The target is a DUF982 domain-containing protein from Rhizobiaceae.

Target sequence: MSTIDPKHWSKPVTFRVGPGLTFTVTNTEDAARYLLDRWSGEAGPAHKMARQACLDVLAEGLEPEEARSAFIAACEEAGMEVMPEGFHTRPQPRPKKKKGW

Starting design, an 83-residue minibinder: SFKEAIEQIISYLKKGGAYNKVIVVRLAYKLFKDMEGDDEEEEEIIIDILRDFIESGESNSIKFLTRALKLIIRLLRKRLKKQ

In silico complex, binder last:
């Protein structure tokens, strides 16, 4: 199917990005964006495999769940804790900012 | 240069609002550069494929970009087998 479909996963991936901070990815396009834009340091083997899997999925040569699995492996390689399925993060306190009311 | 040509392609796609296609092009570029060895012939092939899809007069649909990426992936995998 020719679409702008981001290739959604049936189950999200939630992982720790800092103290008390998690991030959630639900699809292959967003996983690829995270791998490209938010990854510090050198890419390791699992990071390379995750980028290849994401590209293969977006090119319709691989099932979206394969990119999900590869992304989890990249998170683990980078030392980011992957949360159990169904994990829910309470809203974090945000800096107060006066809105125009 | 290869990086500059890729950046020009990305700039064109951003102007057209095709940000999902930008991610795909960036993935292909990073994957190609992460493989060992520089090969100007392979770089030119990738650039030509991407330019042809952009300049064909066809829409910049994900369908056409996906076809270009399949060709790039095949080239990259062929390169791995040669090594």
């Amino acid at each position: 199917m020719s679409t702008i479909d981001p290739k959604h996963w049936s189950k999200p991936v939630t992982f720790r990005v800092g103290p008390g901070l998690t991030f959630t990815v639900t699809n292959t396009e967003d996983a690829a964006r995270y791998l490209l834009d938010r990854w510090s340091g050198e890419a390791g083997p699992a990071h390379k495999m995750a980028r290849q899997a994401c590209l293969d999925v977006l090119a319709e040569g691989l099932e979206p769940e394969e990119a999900r699995s590869a992304f989890i492996a990249a998170c683990e390689e980078a030392g980011m804790e992957v949360m159990p399925e169904g994990f829910h993060t309470r809203p974090q306190p945000r800096p107060k900012k006066k809105k125009g009311w | 240069s290869f990086k500059e040509a890729i950046e020009q392609i990305i700039s064109y796609l951003k102007k057209g609002g095709a940000y999902n296609k930008v991610i795909v092009v960036r993935l292909a570029y990073k994957l190609f550069k992460d493989m060992e060895g520089d090969d100007e012939e392979e770089e030119e092939i990738i650039i030509d494929i991407l330019r042809d899809f952009i300049e064909s007069g066809e829409s910049n649909s994900i369908k056409f970009l996906t076809r270009a990426l399949k060709l790039i992936i095949r080239l990259l995998r062929k390169r791995l087998k040669k090594q």

All structures and binding changes described here are a computational model's predictions, not laboratory observations.

### Asn20Val and Lys21Leu

Against the starting design, which is the first best design so far, Asn20Val plus Lys21Leu is predicted to leave a better binder. Both positions sit in the binder's helix 2. Asn20 rests against the target's Ile4, and Val20 keeps that contact. Neither Lys21 nor Leu21 holds a steady contact with the target. A likely reason is that a greasy valine suits greasy Ile4 better than a polar asparagine does, but the two changes come together and their shares can't be separated. Both are carried forward.

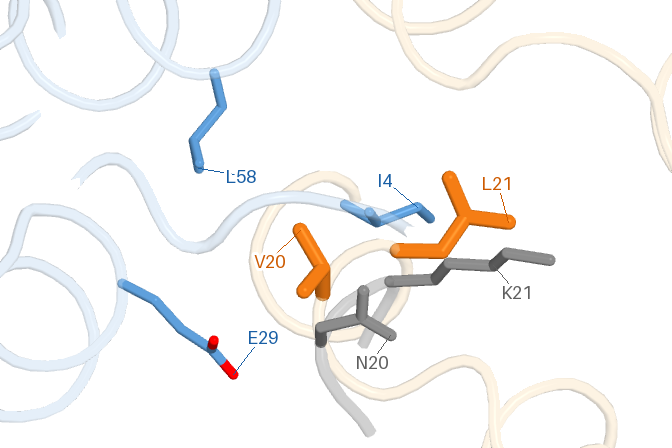
Asn20Val and Lys21Leu in close-up, with the old side chains gray, the new ones orange, and the target's Ile4, Glu29 and Leu58 blue. Each close-up shows one of several predicted models, with close polar atoms joined by dashes; only those that persist from model to model count as bonds in the text.

### Lys30Ser

The predicted effect of Lys30Ser on binding is roughly neutral. Lys30, in helix 2, lies along the target's Leu36 and Arg51. Ser30 is too short to cover the same ground, but the model gives it hydrogen bonds to Arg51, one of them from the serine's own backbone. The new polar contacts may make up for the lost packing. The best design so far keeps its lysine.

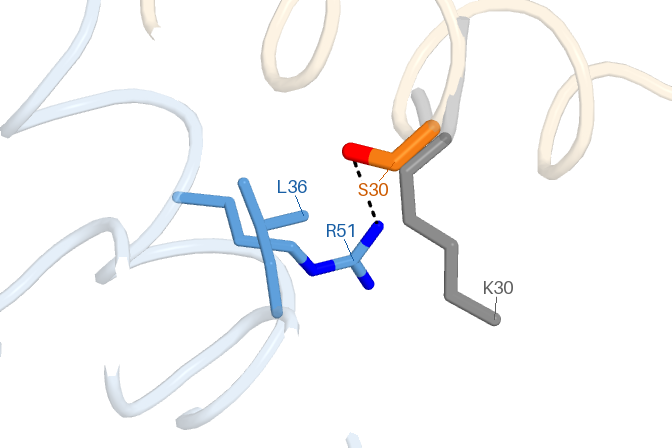
Close-up of Lys30Ser beside the target's Leu36 and Arg51.

### Lys70Arg

It seems that Lys70Arg, placed in the best design so far, is inconsequential for predicted binding. Lys70 is in helix 4 and has no steady target contact. Arg70 reaches the target's Asp56 and Ala59 and forms a salt bridge with Asp56, while the binder's Ile23 also picks up a contact with Leu36. Opposite charges explain the new bridge, but the contacts don't explain why it brings no predicted gain. Lysine stays.

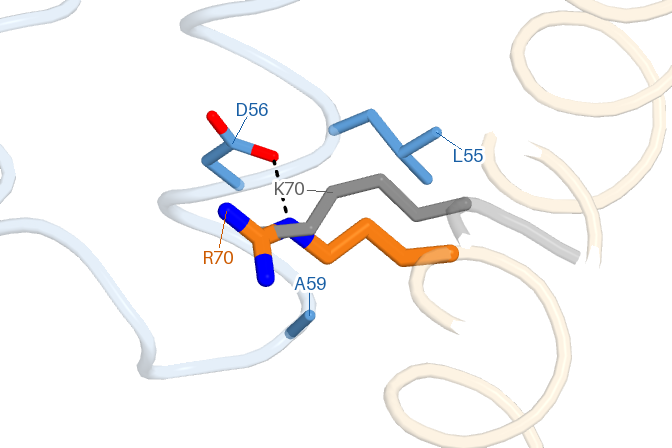
Close-up of Lys70Arg with the target's Leu55, Asp56 and Ala59.

### Leu27Phe and Thr66Tyr

With Leu27Phe and Thr66Tyr in place, binding is expected to fall far below that of the best design so far. Leu27, in helix 2, nestles among the target's Ala32, Leu36, Arg51, Cys54 and Leu55. Thr66, in helix 4, touches Ala59. The model finds no reliable pose for the variant, so its new contacts can't be read. Both changes put a bulky aromatic ring where a smaller side chain was, and crowding is a plausible cause, though either change could be responsible. Neither is kept.

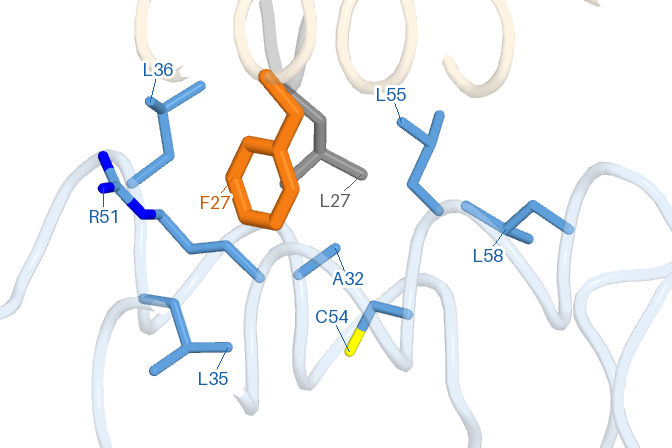
Close-up of Leu27Phe among the target's Ala32, Leu35, Leu36, Arg51, Cys54, Leu55 and Leu58.

### Phe53Ala

Against the best design so far, Phe53Ala is predicted to leave a better binder. Position 53 is in helix 3, and neither the phenylalanine nor the alanine has a steady contact with the target. Elsewhere, the binder's Arg77 gains packing against Asp56, while Ile62 loses its touch on Ile4. These small shifts don't clearly explain the result; any benefit may come indirectly, through the binder itself. Ala53 is carried forward.

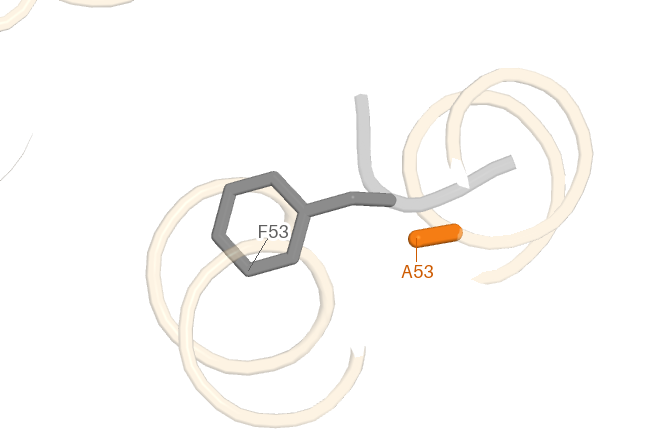
Close-up of Phe53Ala, where no target residue is close enough to be drawn.

### Leu21Asn

The predicted effect of Leu21Asn is strongly unfavorable for binding. This helix 2 position, now a leucine, has no steady target contact, and asparagine makes none either. The one recorded loss is elsewhere: the salt bridge between the binder's Arg74 and the target's Glu60. The contacts alone don't account for so large a drop, but swapping a greasy side chain for a polar one is a reasonable suspect. Leu21 stays.

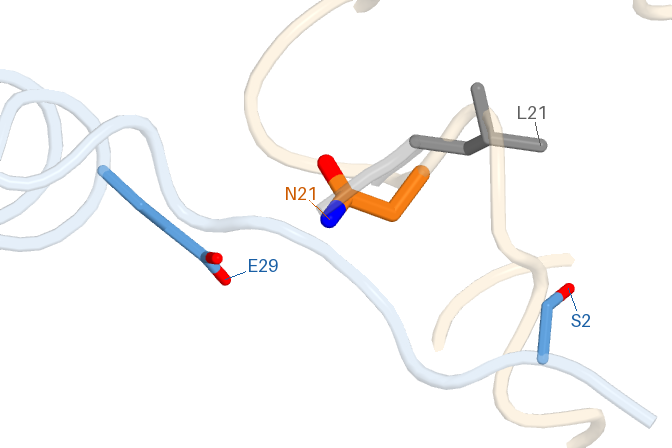
Close-up of Leu21Asn near the target's Ser2 and Glu29.

### Leu21Gln and Leu80Ser

Leu21Gln together with Leu80Ser seems unfavorable for predicted binding when placed in the best design so far. Gln21, like Leu21, has no steady contact. Leu80, in helix 4, only grazes the target's Gln52, and Ser80 loses even that. The binder also shifts on the target: Thr66 gains Ala59, but Arg74 loses its salt bridge with Glu60 and Arg77 its packing on Asp56. Both changes trade greasy for polar, which may be the trouble, though the pair doesn't show which matters more. Neither is kept.

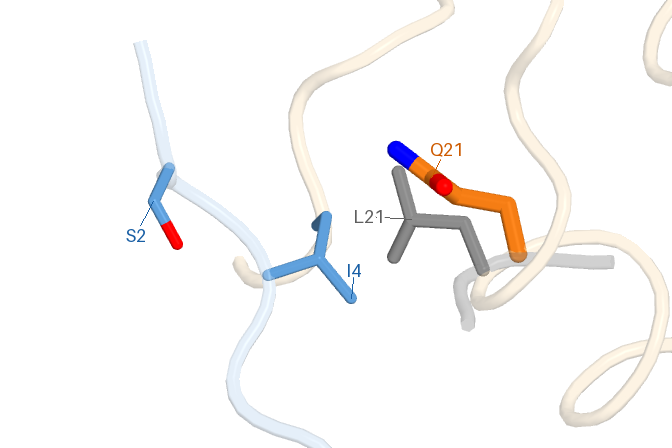
Close-up of Leu21Gln near the target's Ser2 and Ile4.

### Ile62Val

Once Ile62Val is made, binding is expected to decrease relative to the best design so far. Ile62, in helix 4, has no steady contact in that design. Val62 does touch the target's Ile4, and the binder's Leu21 joins it there, while the salt bridge from Arg74 to Glu60 disappears. Valine is slightly smaller than isoleucine and may fill its surroundings less well, but the contacts don't settle the matter. Isoleucine stays.

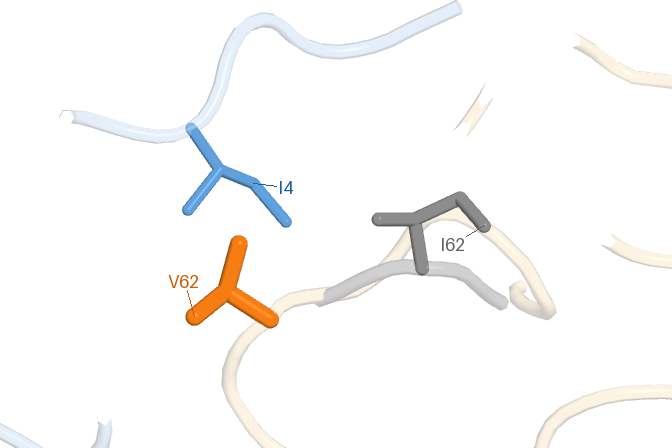
Close-up of Ile62Val beside the target's Ile4, with the old binder laid onto the new pose.

### Leu21Val and Arg26Lys

Against the best design so far, Leu21Val plus Arg26Lys is predicted to leave a much poorer binder. Both positions are in helix 2. Leu21 has no steady contact, whereas Arg26 packs on the target's Leu36 and forms a salt bridge with Asp37. The model gives no reliable pose for the variant, so whether Lys26 keeps that bridge is unknown. Lysine preserves the positive charge but changes the group that carries it, and valine is smaller than leucine; either might contribute. Both changes are dropped.

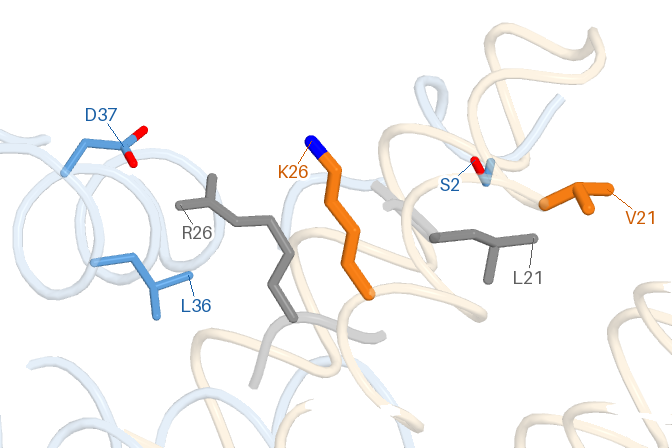
Close-up of Leu21Val and Arg26Lys with the target's Ser2, Leu36 and Asp37, the variant laid onto the earlier design's pose.

### Lys70Ile and Leu80Gly

The predicted effect of Lys70Ile with Leu80Gly is unfavorable for binding. Both positions are in helix 4. Lys70 now packs on the target's Ala59, and Ile70 adds Leu55 to that contact. Gly80 gives up the faint touch Leu80 has on Gln52. The binder shifts, losing Arg74's salt bridge with Glu60 and Arg77's packing on Asp56. Glycine removes a whole side chain and can loosen a helix, which may outweigh the extra packing, but the pair can't be untangled. Neither is carried forward.

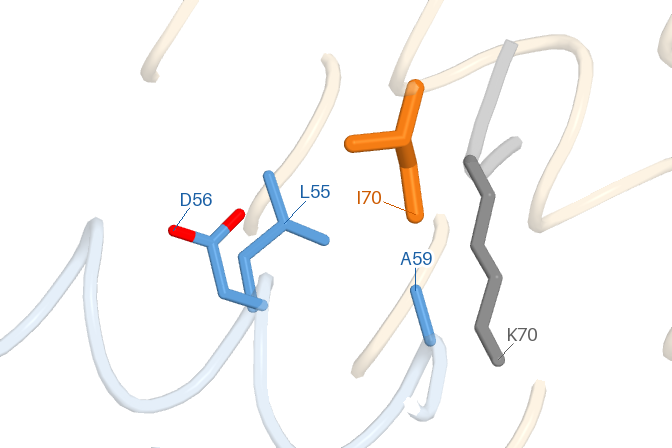
Close-up of Lys70Ile with the target's Leu55, Asp56 and Ala59, the old binder laid onto the new pose.

### Leu21Ser

It seems that Leu21Ser, placed in the best design so far, is highly unfavorable for predicted binding. Serine, like the leucine it replaces in helix 2, makes no steady contact. The binder shifts, however: Val24 gains Leu55, while Arg74 loses its salt bridge with Glu60 and Arg77 its packing on Asp56. A small polar side chain is probably a poor substitute for a large greasy one here. Leu21 remains.

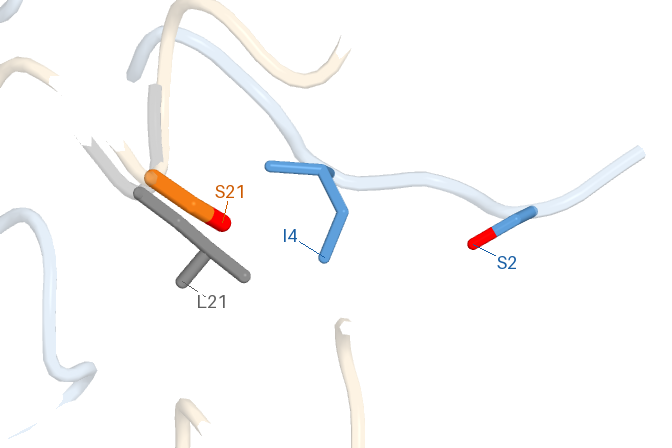
Close-up of Leu21Ser near the target's Ser2 and Ile4.

### Ile23Gln and Arg74Val

With Ile23Gln and Arg74Val made together, binding is expected to decrease greatly relative to the best design so far. Ile23, in helix 2, packs on the target's Arg33; Arg74, in helix 4, forms a salt bridge with Glu60. The model settles on no dependable pose for the variant. One change makes a greasy position polar and the other removes a positive charge facing a negative one. Either could hurt, and nothing here separates them. Both original residues stay.

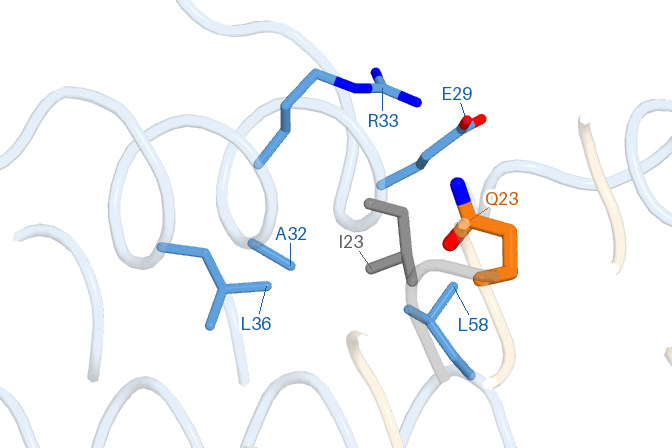
Close-up of Ile23Gln with the target's Glu29, Ala32, Arg33, Leu36 and Leu58, the variant laid onto the earlier design's pose.

### Ile73Leu and Arg74Thr

Against the best design so far, Ile73Leu plus Arg74Thr is predicted to leave a much poorer binder. These are neighbors in helix 4. Ile73 packs on the target's Leu55, and Leu73 adds Asp56. Arg74 has a salt bridge with Glu60 that uncharged Thr74 can't form. Elsewhere, Leu21 and Ile62 gain Ile4, and Leu31 gains Arg51. The lost charge pairing may matter more than these gains, but the reshaped side chain at position 73 could also be at fault. Neither change is kept.

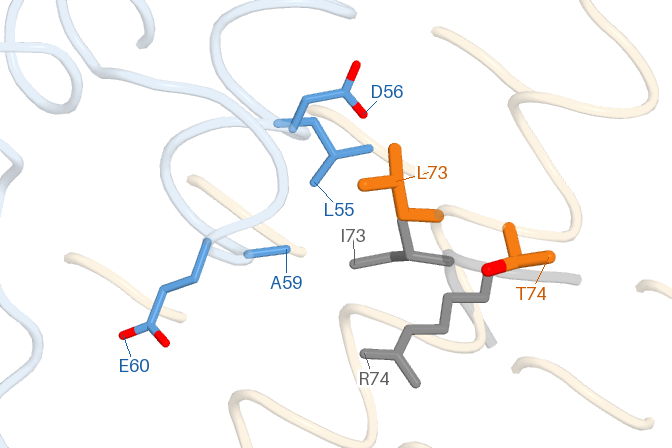
Close-up of Ile73Leu and Arg74Thr with the target's Leu55, Asp56, Ala59 and Glu60.

### Val20Ile and Ile73Phe

The predicted effect of Val20Ile with Ile73Phe is unfavorable for binding. In helix 2, Val20 packs on the target's Thr3 and Glu29; Ile20 keeps Glu29 and reaches Ile4, Asp5 and Pro6. In helix 4, Ile73 touches Leu55, and Phe73 adds Asp56 and Ala59. Leu21 gains Ile4 too, while Arg74 loses its salt bridge with Glu60 and Arg77 its packing on Asp56. More contacts, then, don't mean better predicted binding. The added bulk may disturb the fit, with either residue to blame. Both changes are dropped.

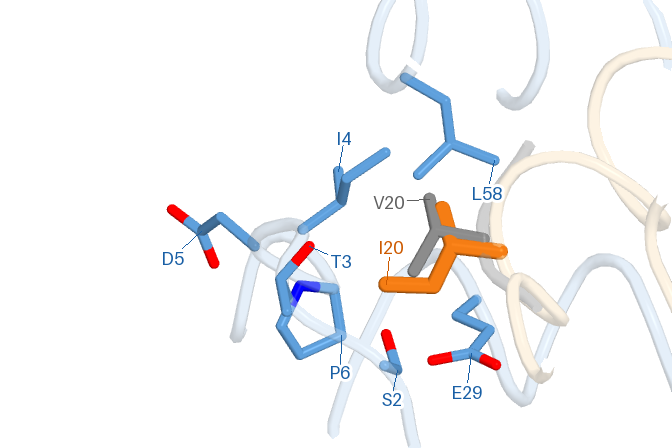
Close-up of Val20Ile with the target's Ser2, Thr3, Ile4, Asp5, Pro6, Glu29 and Leu58.

### Asp34Asn

It seems that Asp34Asn, placed in the best design so far, is inconsequential for predicted binding. Asp34, in helix 2, forms a salt bridge with the target's Arg51; uncharged Asn34 merely brushes it. At the other helix, Glu60 exchanges its salt bridge with Arg74 for one with Lys70, and Ile73 gains Ala59. These rearrangements may offset the lost charge pairing. Aspartate stays.

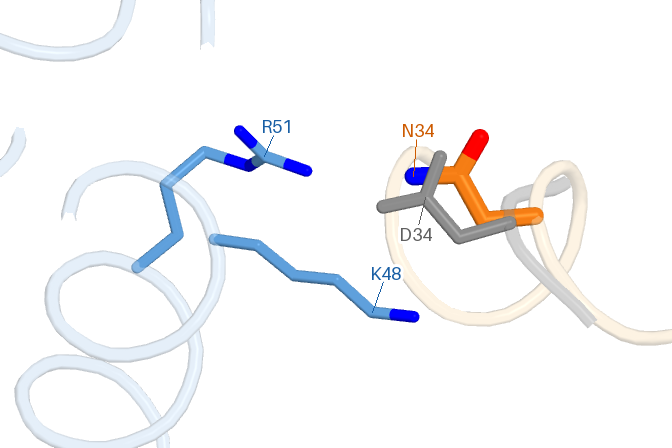
Close-up of Asp34Asn with the target's Lys48 and Arg51.

### Leu21Thr

Once Leu21Thr is made, binding is expected to drop far below that of the best design so far. Thr21 makes only a slight contact with the target's Ile4, where Leu21 has no steady one. Asp34 gains Lys48 and Ile73 gains Ala59, but Arg74's salt bridge with Glu60 and Arg77's packing on Asp56 vanish. Threonine is smaller and more polar than leucine, which probably suits this helix 2 position less well. Leucine stays.

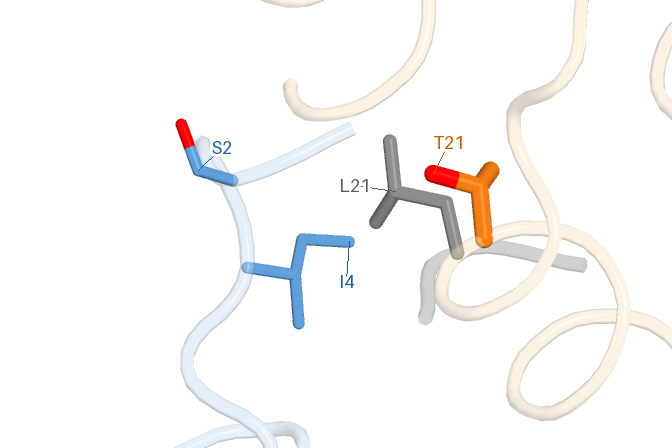
Close-up of Leu21Thr near the target's Ser2 and Ile4.

### Lys30Ser and Met35Ser

Against the best design so far, Lys30Ser plus Met35Ser is predicted to leave a poorer binder. Ser30 swaps Lys30's packing on the target's Arg51 for hydrogen bonds to it, again including one from the backbone. Met35, in the loop after helix 2, has no steady contact, and neither does Ser35. Leu31 gains Arg51. Lys30Ser alone is predicted to be about neutral in an earlier best design, so suspicion falls on losing the greasy methionine, without proof. Neither change is kept.

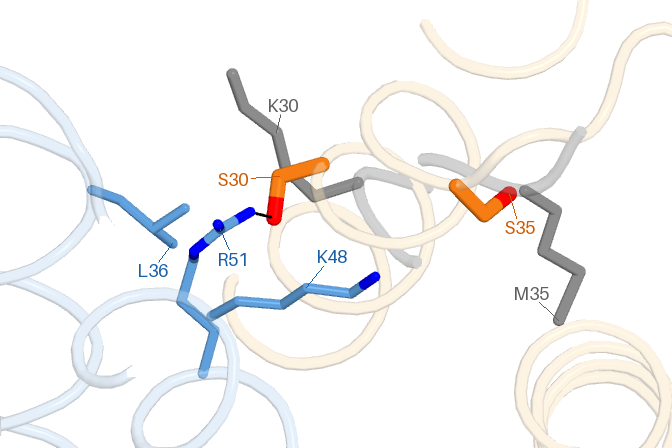
Close-up of Lys30Ser and Met35Ser with the target's Leu36, Lys48 and Arg51.

### Leu27Met

The predicted effect of Leu27Met is strongly unfavorable for binding. Leu27 still sits in helix 2 against the target's Ala32, Leu36, Arg51, Cys54 and Leu55. The model finds no trustworthy pose with methionine, so the replacement contacts are unknown. Methionine is also greasy, but longer and more flexible, and may fit this crowded spot less neatly. Leucine stays.

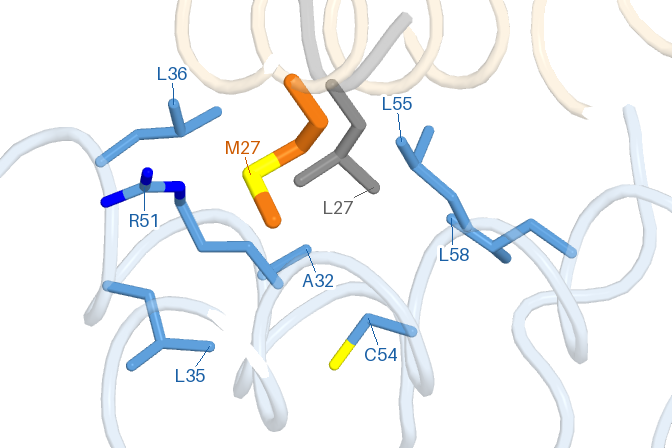
Close-up of Leu27Met among the target's Ala32, Leu35, Leu36, Arg51, Cys54, Leu55 and Leu58.

### Ala5Val and Ile45Arg

It seems that Ala5Val with Ile45Arg, placed in the best design so far, is favorable for predicted binding. Position 5 is in helix 1 and position 45 in helix 3, and none of the old or new side chains has a steady contact with the target. The only recorded change is the loss of Arg74's salt bridge with Glu60, which can't explain a gain. The benefit may be indirect, and its split between the two is unknown. Both are carried forward.

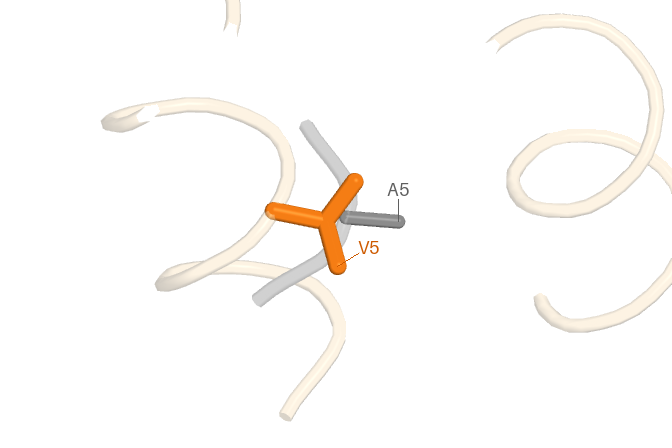
Close-up of Ala5Val, where no target residue is close enough to be drawn.

### The overall best design

The last design is the overall best, combining Ala5Val, Asn20Val, Lys21Leu, Ile45Arg and Phe53Ala. It is predicted to bind far better than the starting design, with a confident modelled interface.

Final design: SFKEVIEQIISYLKKGGAYVLVIVVRLAYKLFKDMEGDDEEEEERIIDILRDAIESGESNSIKFLTRALKLIIRLLRKRLKKQ

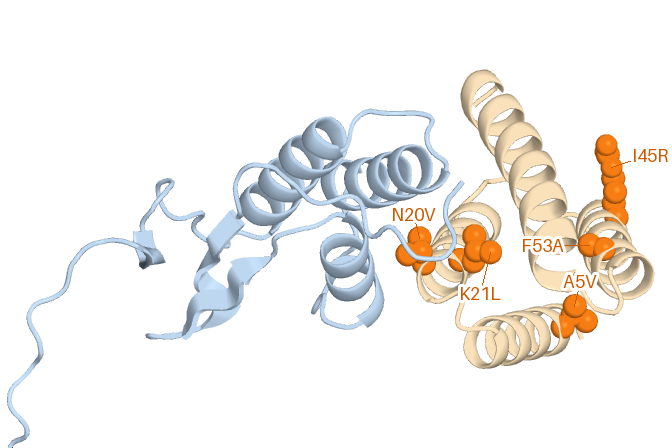
The whole final complex, with the target pale blue, the binder pale orange, and the side chains that differ from the start shown as orange spheres.

### What this target wants from a binder

The predictions favor a binder that lays helix 2 along the target, with helix 4 in support. Leu27 is the centerpiece: it fills a mostly greasy pocket around Ala32, Leu36, Cys54 and Leu55. Methionine alone is predicted to be much worse there, and phenylalanine fails in a pair.

Position 21 also favors leucine. Asparagine, serine and threonine each bring a large predicted loss on their own, and glutamine and valine do poorly in pairs. In the final model, Leu21 packs on Met1 and Thr3. Nearby, Val20 meets Thr3, Ile4 and Asp5; a medium-sized greasy residue looks suitable, though it was only tried alongside other changes.

Charge frames the interface. Arg26 pairs with Asp37, Arg77 with Asp56, and Asp34 with Arg51. Arg26 is best left alone, though lysine was only tested there in a losing pair. Asp34 is more forgiving, since asparagine is predicted to be about neutral, and so are serine at 30 and arginine at 70 when made alone. Arg74's bridge to Glu60 appears dispensable, as the final design lacks it.

In helix 4, Ile73 packs on Leu55, and its replacements fare poorly, but only in pairs. Ile62 is worth keeping, since even valine is predicted to be worse.

The things to avoid are polar side chains at position 21, reshaping Leu27, and judging a change by its contact count. Some of the predicted gains come with changes that never touch the target.